# Editing a minibinder against glutamyl-tRNA amidotransferase

The target is glutamyl-tRNA amidotransferase from Candidatus Collierbacteria.

Target sequence: MTLFDQIKTDVTRAQKERNSGLLNVLRLLVSELKYKEIDSAGNLTDDLVVGVLQKEAKKRQESIDIYTKVGDSTRADAERYELEAINSYLPKMMTETEVEAEVDKIANTSSLRGGQLVGVAMGKLRGKADGGLVAKIVNQKYGK

Starting binder sequence: SNEEIEKLYRKIDEAIEMLIKLYQSEPGSERDRERREELIESTEEALSQAIRELAEEERRESQ

Computed backbone of the complex, before any changes:
Amino acid sequence: MTLFDQIKTDVTRAQKERNSGLLNVLRLLVSELKYKEIDSAGNLTDDLVVGVLQKEAKKRQESIDIYTKVGDSTRADAERYELEAINSYLPKMMTETEVEAEVDKIANTSSLRGGQLVGVAMGKLRGKADGGLVAKIVNQKYGK
Amino acid sequence: SNEEIEKLYRKIDEAIEMLIKLYQSEPGSERDRERREELIESTEEALSQAIRELAEEERRESQ
């Protein structure tokens, strides 16, 4: 069962359970994924689905940041609800400690430093870690 | 106080910067356009409130 199939199944469950808040989020996700499916000539892999979900999650996080800054907690909470629903389908993102451990492992086995280490670490950790966090750790510990 | 006045100027500058970015954004879908409109509405209300508070604080400092 693909990730897209799981999301579509969850639409049906949310409708049966009359969970209108979740249903609204999931219908939006299915709409975006159908556009992506067309753009990929019907070849919608789980990796492509994750990419769409990450993009949608980023939109909600940016809105949360603005609403929080301007003091609109009601709208911030609504966006946060949507973000949590989207994140439930995404792989767990690595913590700073976990990223540091992986960067250390790459550095110690490869002897890479600086920009070369950034490139390899970002490539290896793509989709699992924030690229800014990877670059920060490399620069702090291995920037020479 | 002068500290409150400077805080209010910073709030105003930040709200204006946010509005400029929001008006320059290009929403890709109808839902994204609706989200932008809600963000603009909330930010404009915050700007209006900060401007009112600044005027009130300046009156206090001049008394």

All structures and binding effects described here are computed predictions, and none has been measured.

## 1. What does E37R+Q49R do in the binder's second helix?

Prediction: The mutant scores above the starting design and becomes the running best, so both edits carry forward. Position 37 has no lasting contact with the target before or after, while R49 just grazes target V70. Elsewhere, binder E38 is no longer close to the similarly negative target E79. Less repulsion may help, but neither edit can be credited alone.

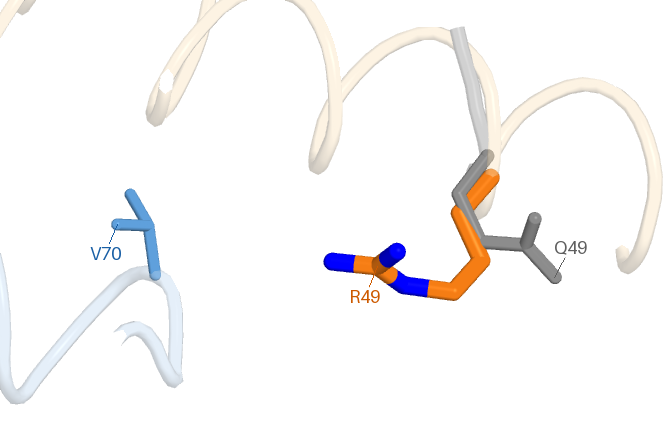
Q49R is shown near target V70, with the old side chain in gray, the new one in orange and the target in blue. Here and below, any dashes link polar atoms that lie close in one sampled model; the text goes by what most predictions agree on, which may be fewer bonds.

## 2. How does T43S+R49Q fare in the same helix?

Prediction: It scores far below the running best. Binder T43 rests against target V70 and R49 brushes it, but the mutant cannot be placed reliably on the target. Serine lacks threonine's methyl group, which may be needed against the nonpolar valine, though the return to Q49 could also contribute.

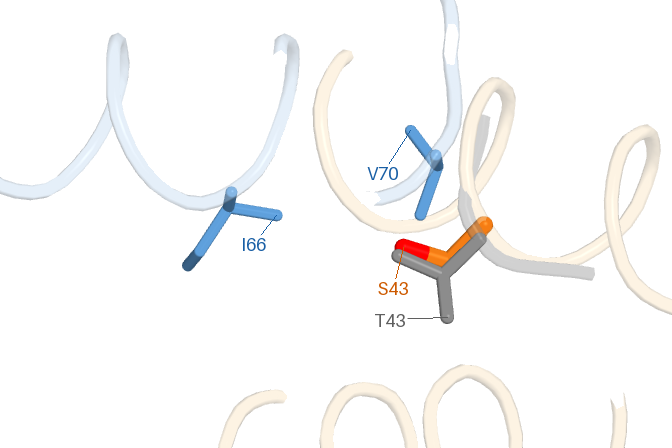
T43S is shown with target I66 and V70.

## 3. What if R35Q+E41S makes two second-helix residues neutral?

Prediction: This pair scores far below the running best. Before the edits, binder R35 forms a salt bridge with target E79, and binder E41 forms one with target R75. Afterward, the binding arrangement is uncertain. Neutral side chains cannot preserve these charge pairs, a plausible cause that does not single out either edit.

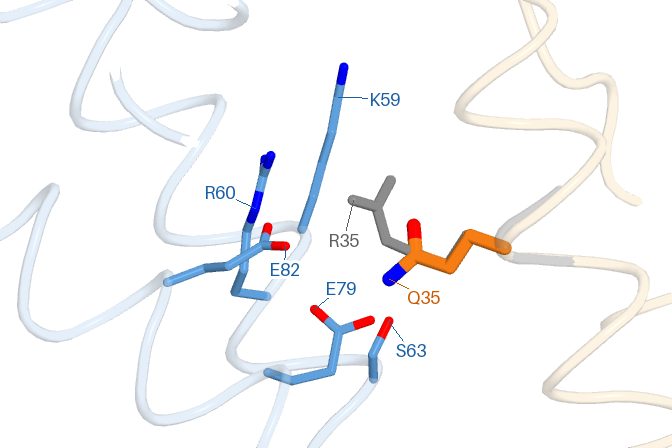
R35Q, overlaid on the earlier design's pose, is shown with target R60, S63 and E79.

## 4. How does R35K+S42G compare?

Prediction: The mutant scores far below the running best and yields no dependable model of the complex. Lysine keeps the charge that binder R35 offers target E79, but with less reach and a different hydrogen-bonding geometry. Two turns along, glycine removes the S42 side chain, which lies against target Y67 and D72, and may loosen the helix. Either edit could be responsible.

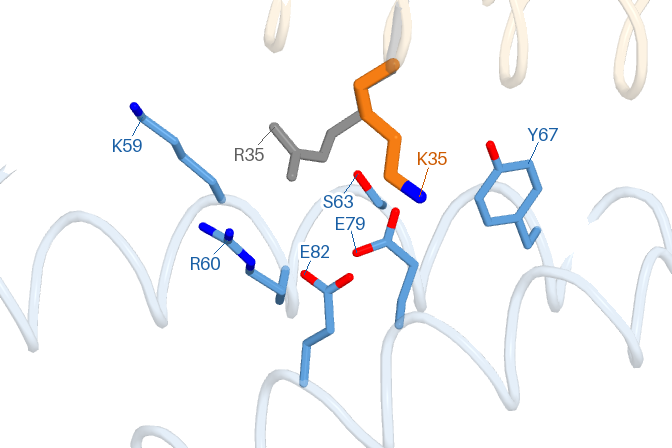
R35K, laid onto the earlier design's pose, appears with target R60, Y67 and E79.

## 5. What follows from R31L+E41K in the second helix?

Prediction: The result scores far below the running best, and its position on the target is unresolved. Binder R31 lies against target L28, a contact that leucine could in principle keep. E41K, however, puts a positive charge where glutamate pairs with target R75. Repulsion there is a reasonable suspect, although the edits are not separated.

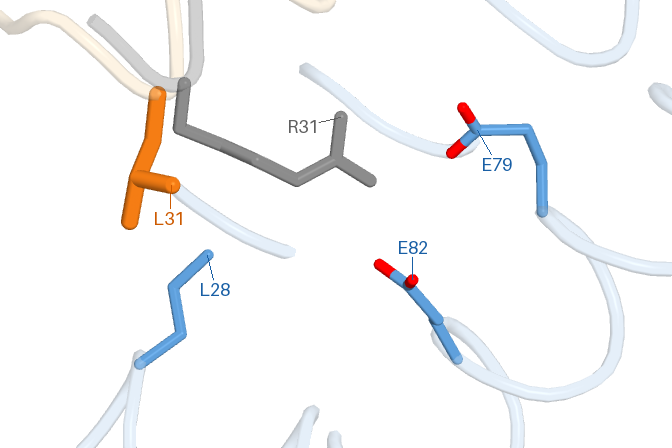
R31L is shown with target L28, E79 and E82.

## 6. What does S25R do in a binder loop?

Prediction: It scores below the running best. Binder S25 makes no consistent contact with the target, whereas R25 forms a salt bridge with target E62. That new contact does not explain the decline, and it shows that an added charge pair need not improve a design.

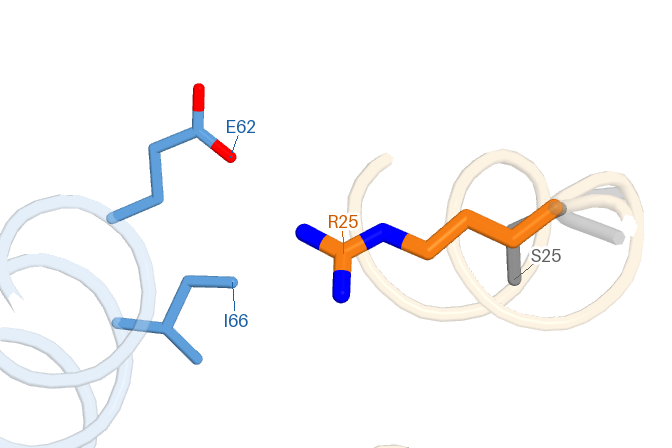
S25R is shown beside target E62 and I66.

## 7. How does the second helix respond to S42P?

Prediction: The proline mutant scores far below the running best. Binder S42 nestles against target Y67 and D72 and hydrogen-bonds to D72 and R75, but with proline no trustworthy placement emerges. Proline lacks both the hydroxyl and the backbone NH, so it probably distorts the helix just where it meets the target.

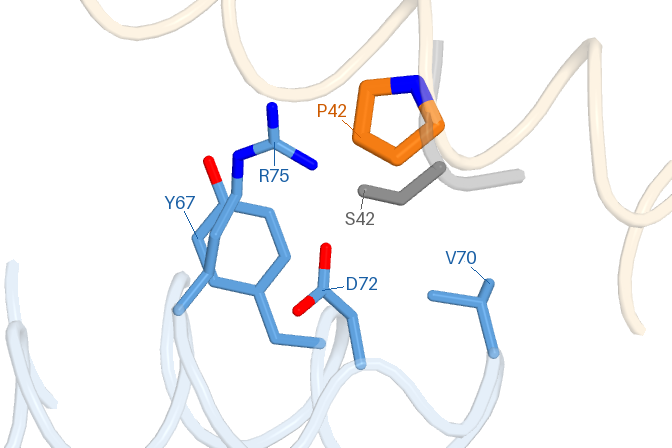
S42P is shown among target Y67, V70, D72 and R75.

## 8. What happens with R35Q alone?

Prediction: On its own, this edit scores far below the running best and leaves the bound arrangement in doubt. Although binder R35 sits near the positive target R60, its reach and its attraction to target E79 appear to outweigh that cost. R35Q could therefore account for the result of mutant 3, leaving the effect of E41S unknown.

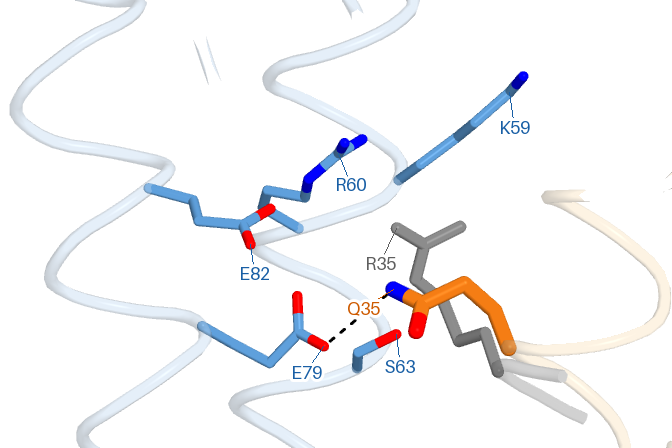
R35Q is shown with target K59, R60, S63, E79 and E82.

## 9. What comes of reversing a second-helix charge with E38R?

Prediction: E38R scores above the running best and is carried forward. Both the old and new residues lie against target R75 and share a backbone hydrogen bond with it, while binder M18 gains contact with target K69. Arginine may better suit the nearby acidic target E79, but the unchanged contacts at position 38 do not establish a cause.

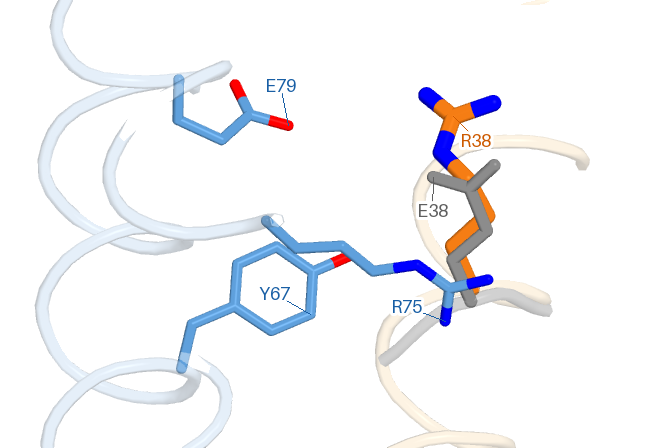
E38R is shown with target Y67, R75 and E79.

## 10. Where does E41W leave the design?

Prediction: With tryptophan here, the design scores far below the running best. The salt bridge from binder E41 to target R75 disappears, and W41 finds no stable partner. Binder R38 also loses its hold on R75, and binder M18 leaves target K69, although binder D32 settles against target K59. The glutamate seems to secure this stretch of helix in a way that a bulky, neutral ring cannot.

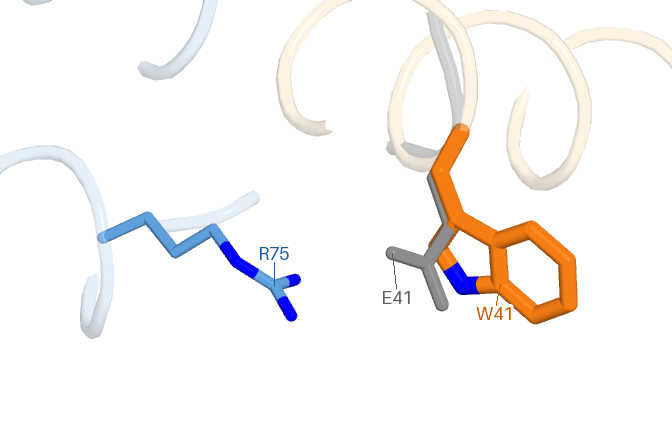
E41W is shown with target R75.

## 11. What do the aromatic edits R31Y+L39W do to the second helix?

Prediction: Together they score far below the running best, with no reliable fit to the target. Binder L39 normally tucks against target S63, I66 and Y67, with a backbone hydrogen bond to Y67. Tryptophan may be too large for that space, though replacing binder R31 beside target L28 could also matter.

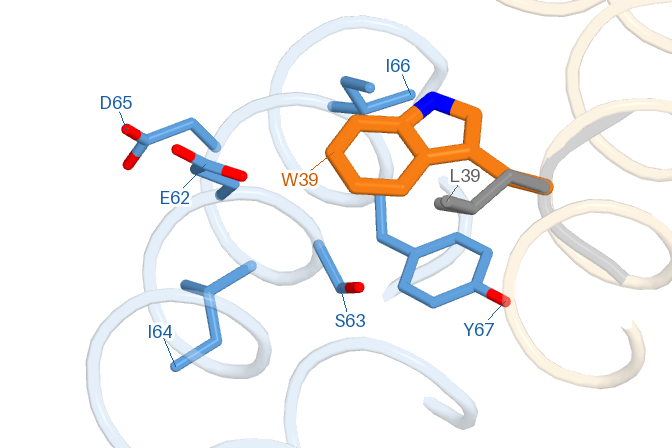
L39W, superimposed on the earlier design's pose, is shown with target S63, I66 and Y67.

## 12. What if R31I+R38K replaces two arginines?

Prediction: This mutant scores below the running best. Binder I31 still meets target L28, K38 keeps the packing and backbone hydrogen bond with target R75, and binder D32 gains packing against target K59. These contacts offer no clear explanation. The lost charge at 31 or the smaller charged group at 38 might be involved.

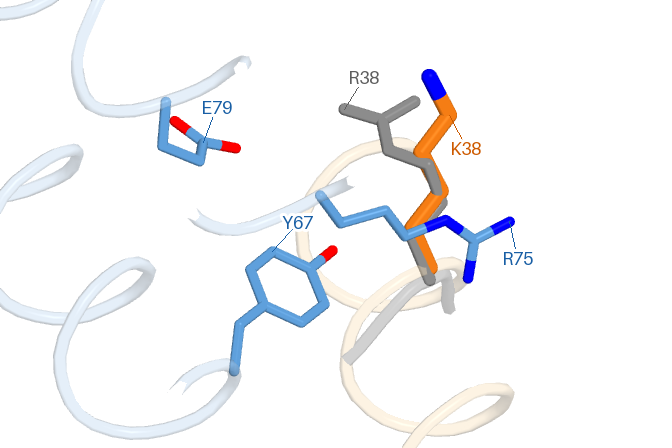
R38K is shown with target Y67, R75 and E79.

## 13. How does M18I+A50T fare across the first and second helices?

Prediction: The pair scores above the running best, and both edits are kept. Binder M18 touches target I66, K69 and V70, while I18 keeps only I66 and K69. Position 50 has no persistent target contact either way. The less flexible isoleucine may cover this patch at a lower cost in lost motion, but its effect cannot be separated from that of A50T.

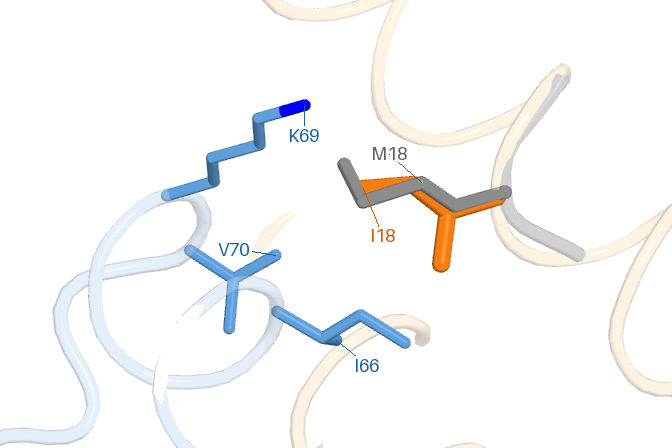
M18I is shown with target I66, K69 and V70.

## 14. What does trimming the second helix's side chains with S42A+A46G do?

Prediction: It scores about level with the running best, which stays unchanged. Binder A42 loses serine's hydrogen bonds but fits against target Y67, D72 and R75, while G46 only skims target V70, where alanine sits firmly. Binder R35 gains packing with target R60 and a hydrogen bond to target S63. Meanwhile, binder R38 lets go of target R75, and binder E45 nears the like-charged target D72. Gains and losses may cancel, and the hydroxyl at 42 appears dispensable in this setting.

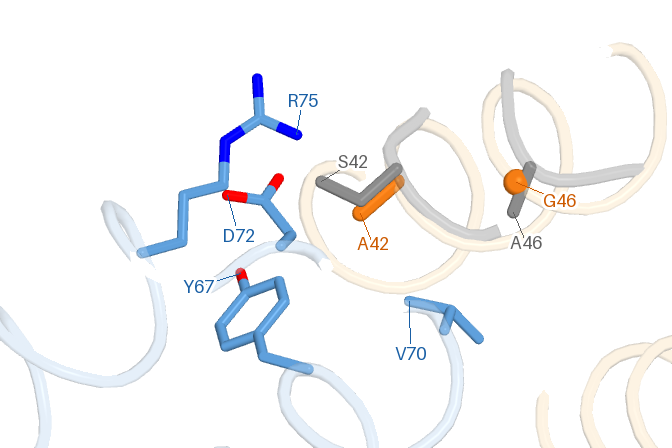
S42A+A46G is shown with target Y67, V70, D72 and R75.

## 15. What is the effect of R31V+R35S?

Prediction: The mutant scores below the running best. Binder V31 stays against target L28 but lacks the salt bridge that R31 now makes with target E32. Binder S35 loses the bridge to target E79 and only brushes target S63 and Y67. The missing charge pairs probably explain the decline, though the contacts do not show why it is milder than with R35Q alone.

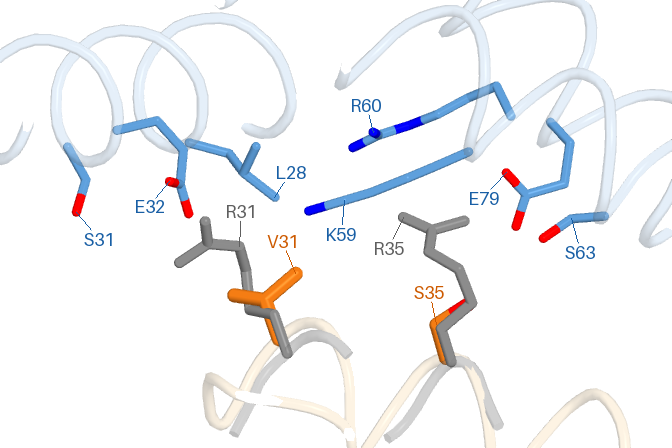
R31V+R35S is shown with target L28, E32, S63 and E79.

## 16. What does I12K do in the binder's first helix?

Prediction: The mutant scores roughly even with the running best and is not adopted. Neither binder I12 nor K12 engages the target consistently, which may be why exchanging a nonpolar side chain for a charged one matters so little.

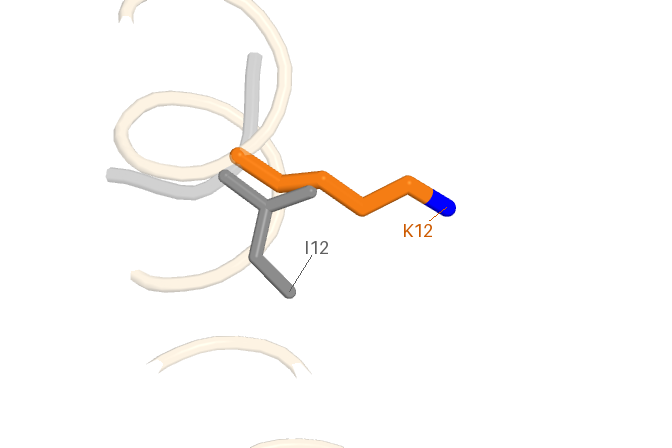
I12K is shown with no target residue close enough to draw.

## Which design is best overall?

Mutant 13, carrying M18I+E37R+E38R+Q49R+A50T, scores far above the starting design, and its interface is predicted with confidence.

Final binder sequence: SNEEIEKLYRKIDEAIEILIKLYQSEPGSERDRERRRRLIESTEEALSRTIRELAEEERRESQ

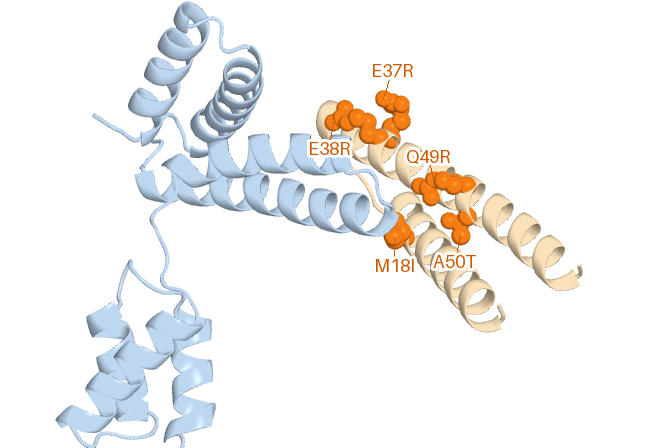
The final complex shows the target in pale blue and the binder in pale orange, with side chains that differ from the start as orange spheres.

## What does this target want from a binder?

The predictions favor a helix that lays compact side chains against target I66, Y67 and V70. Binder L39 fits beside the first two, while T43 and A46 cover the valine. Position 42 suits a small residue compatible with a helix: serine hydrogen-bonds to target D72 and R75, and alanine is tolerated alongside A46G. From the first helix, binder I18 meets target I66 and K69, and binder E14, which is never edited, forms a salt bridge with K69.

Around this patch, the predictions favor complementary charges. Single edits best support binder R35 opposite target E79 and binder E41 opposite target R75, and they favor arginine over glutamate at 38. The final model also pairs binder R31 with target E32 and binder D32 with target K59.

The predictions argue against glutamine at 35, tryptophan at 41, proline at 42 and arginine at loop position 25. Paired edits suggest, less firmly, avoiding a large ring at 39, a positive charge at 41, a smaller residue at 43 and the loss of arginine at 31.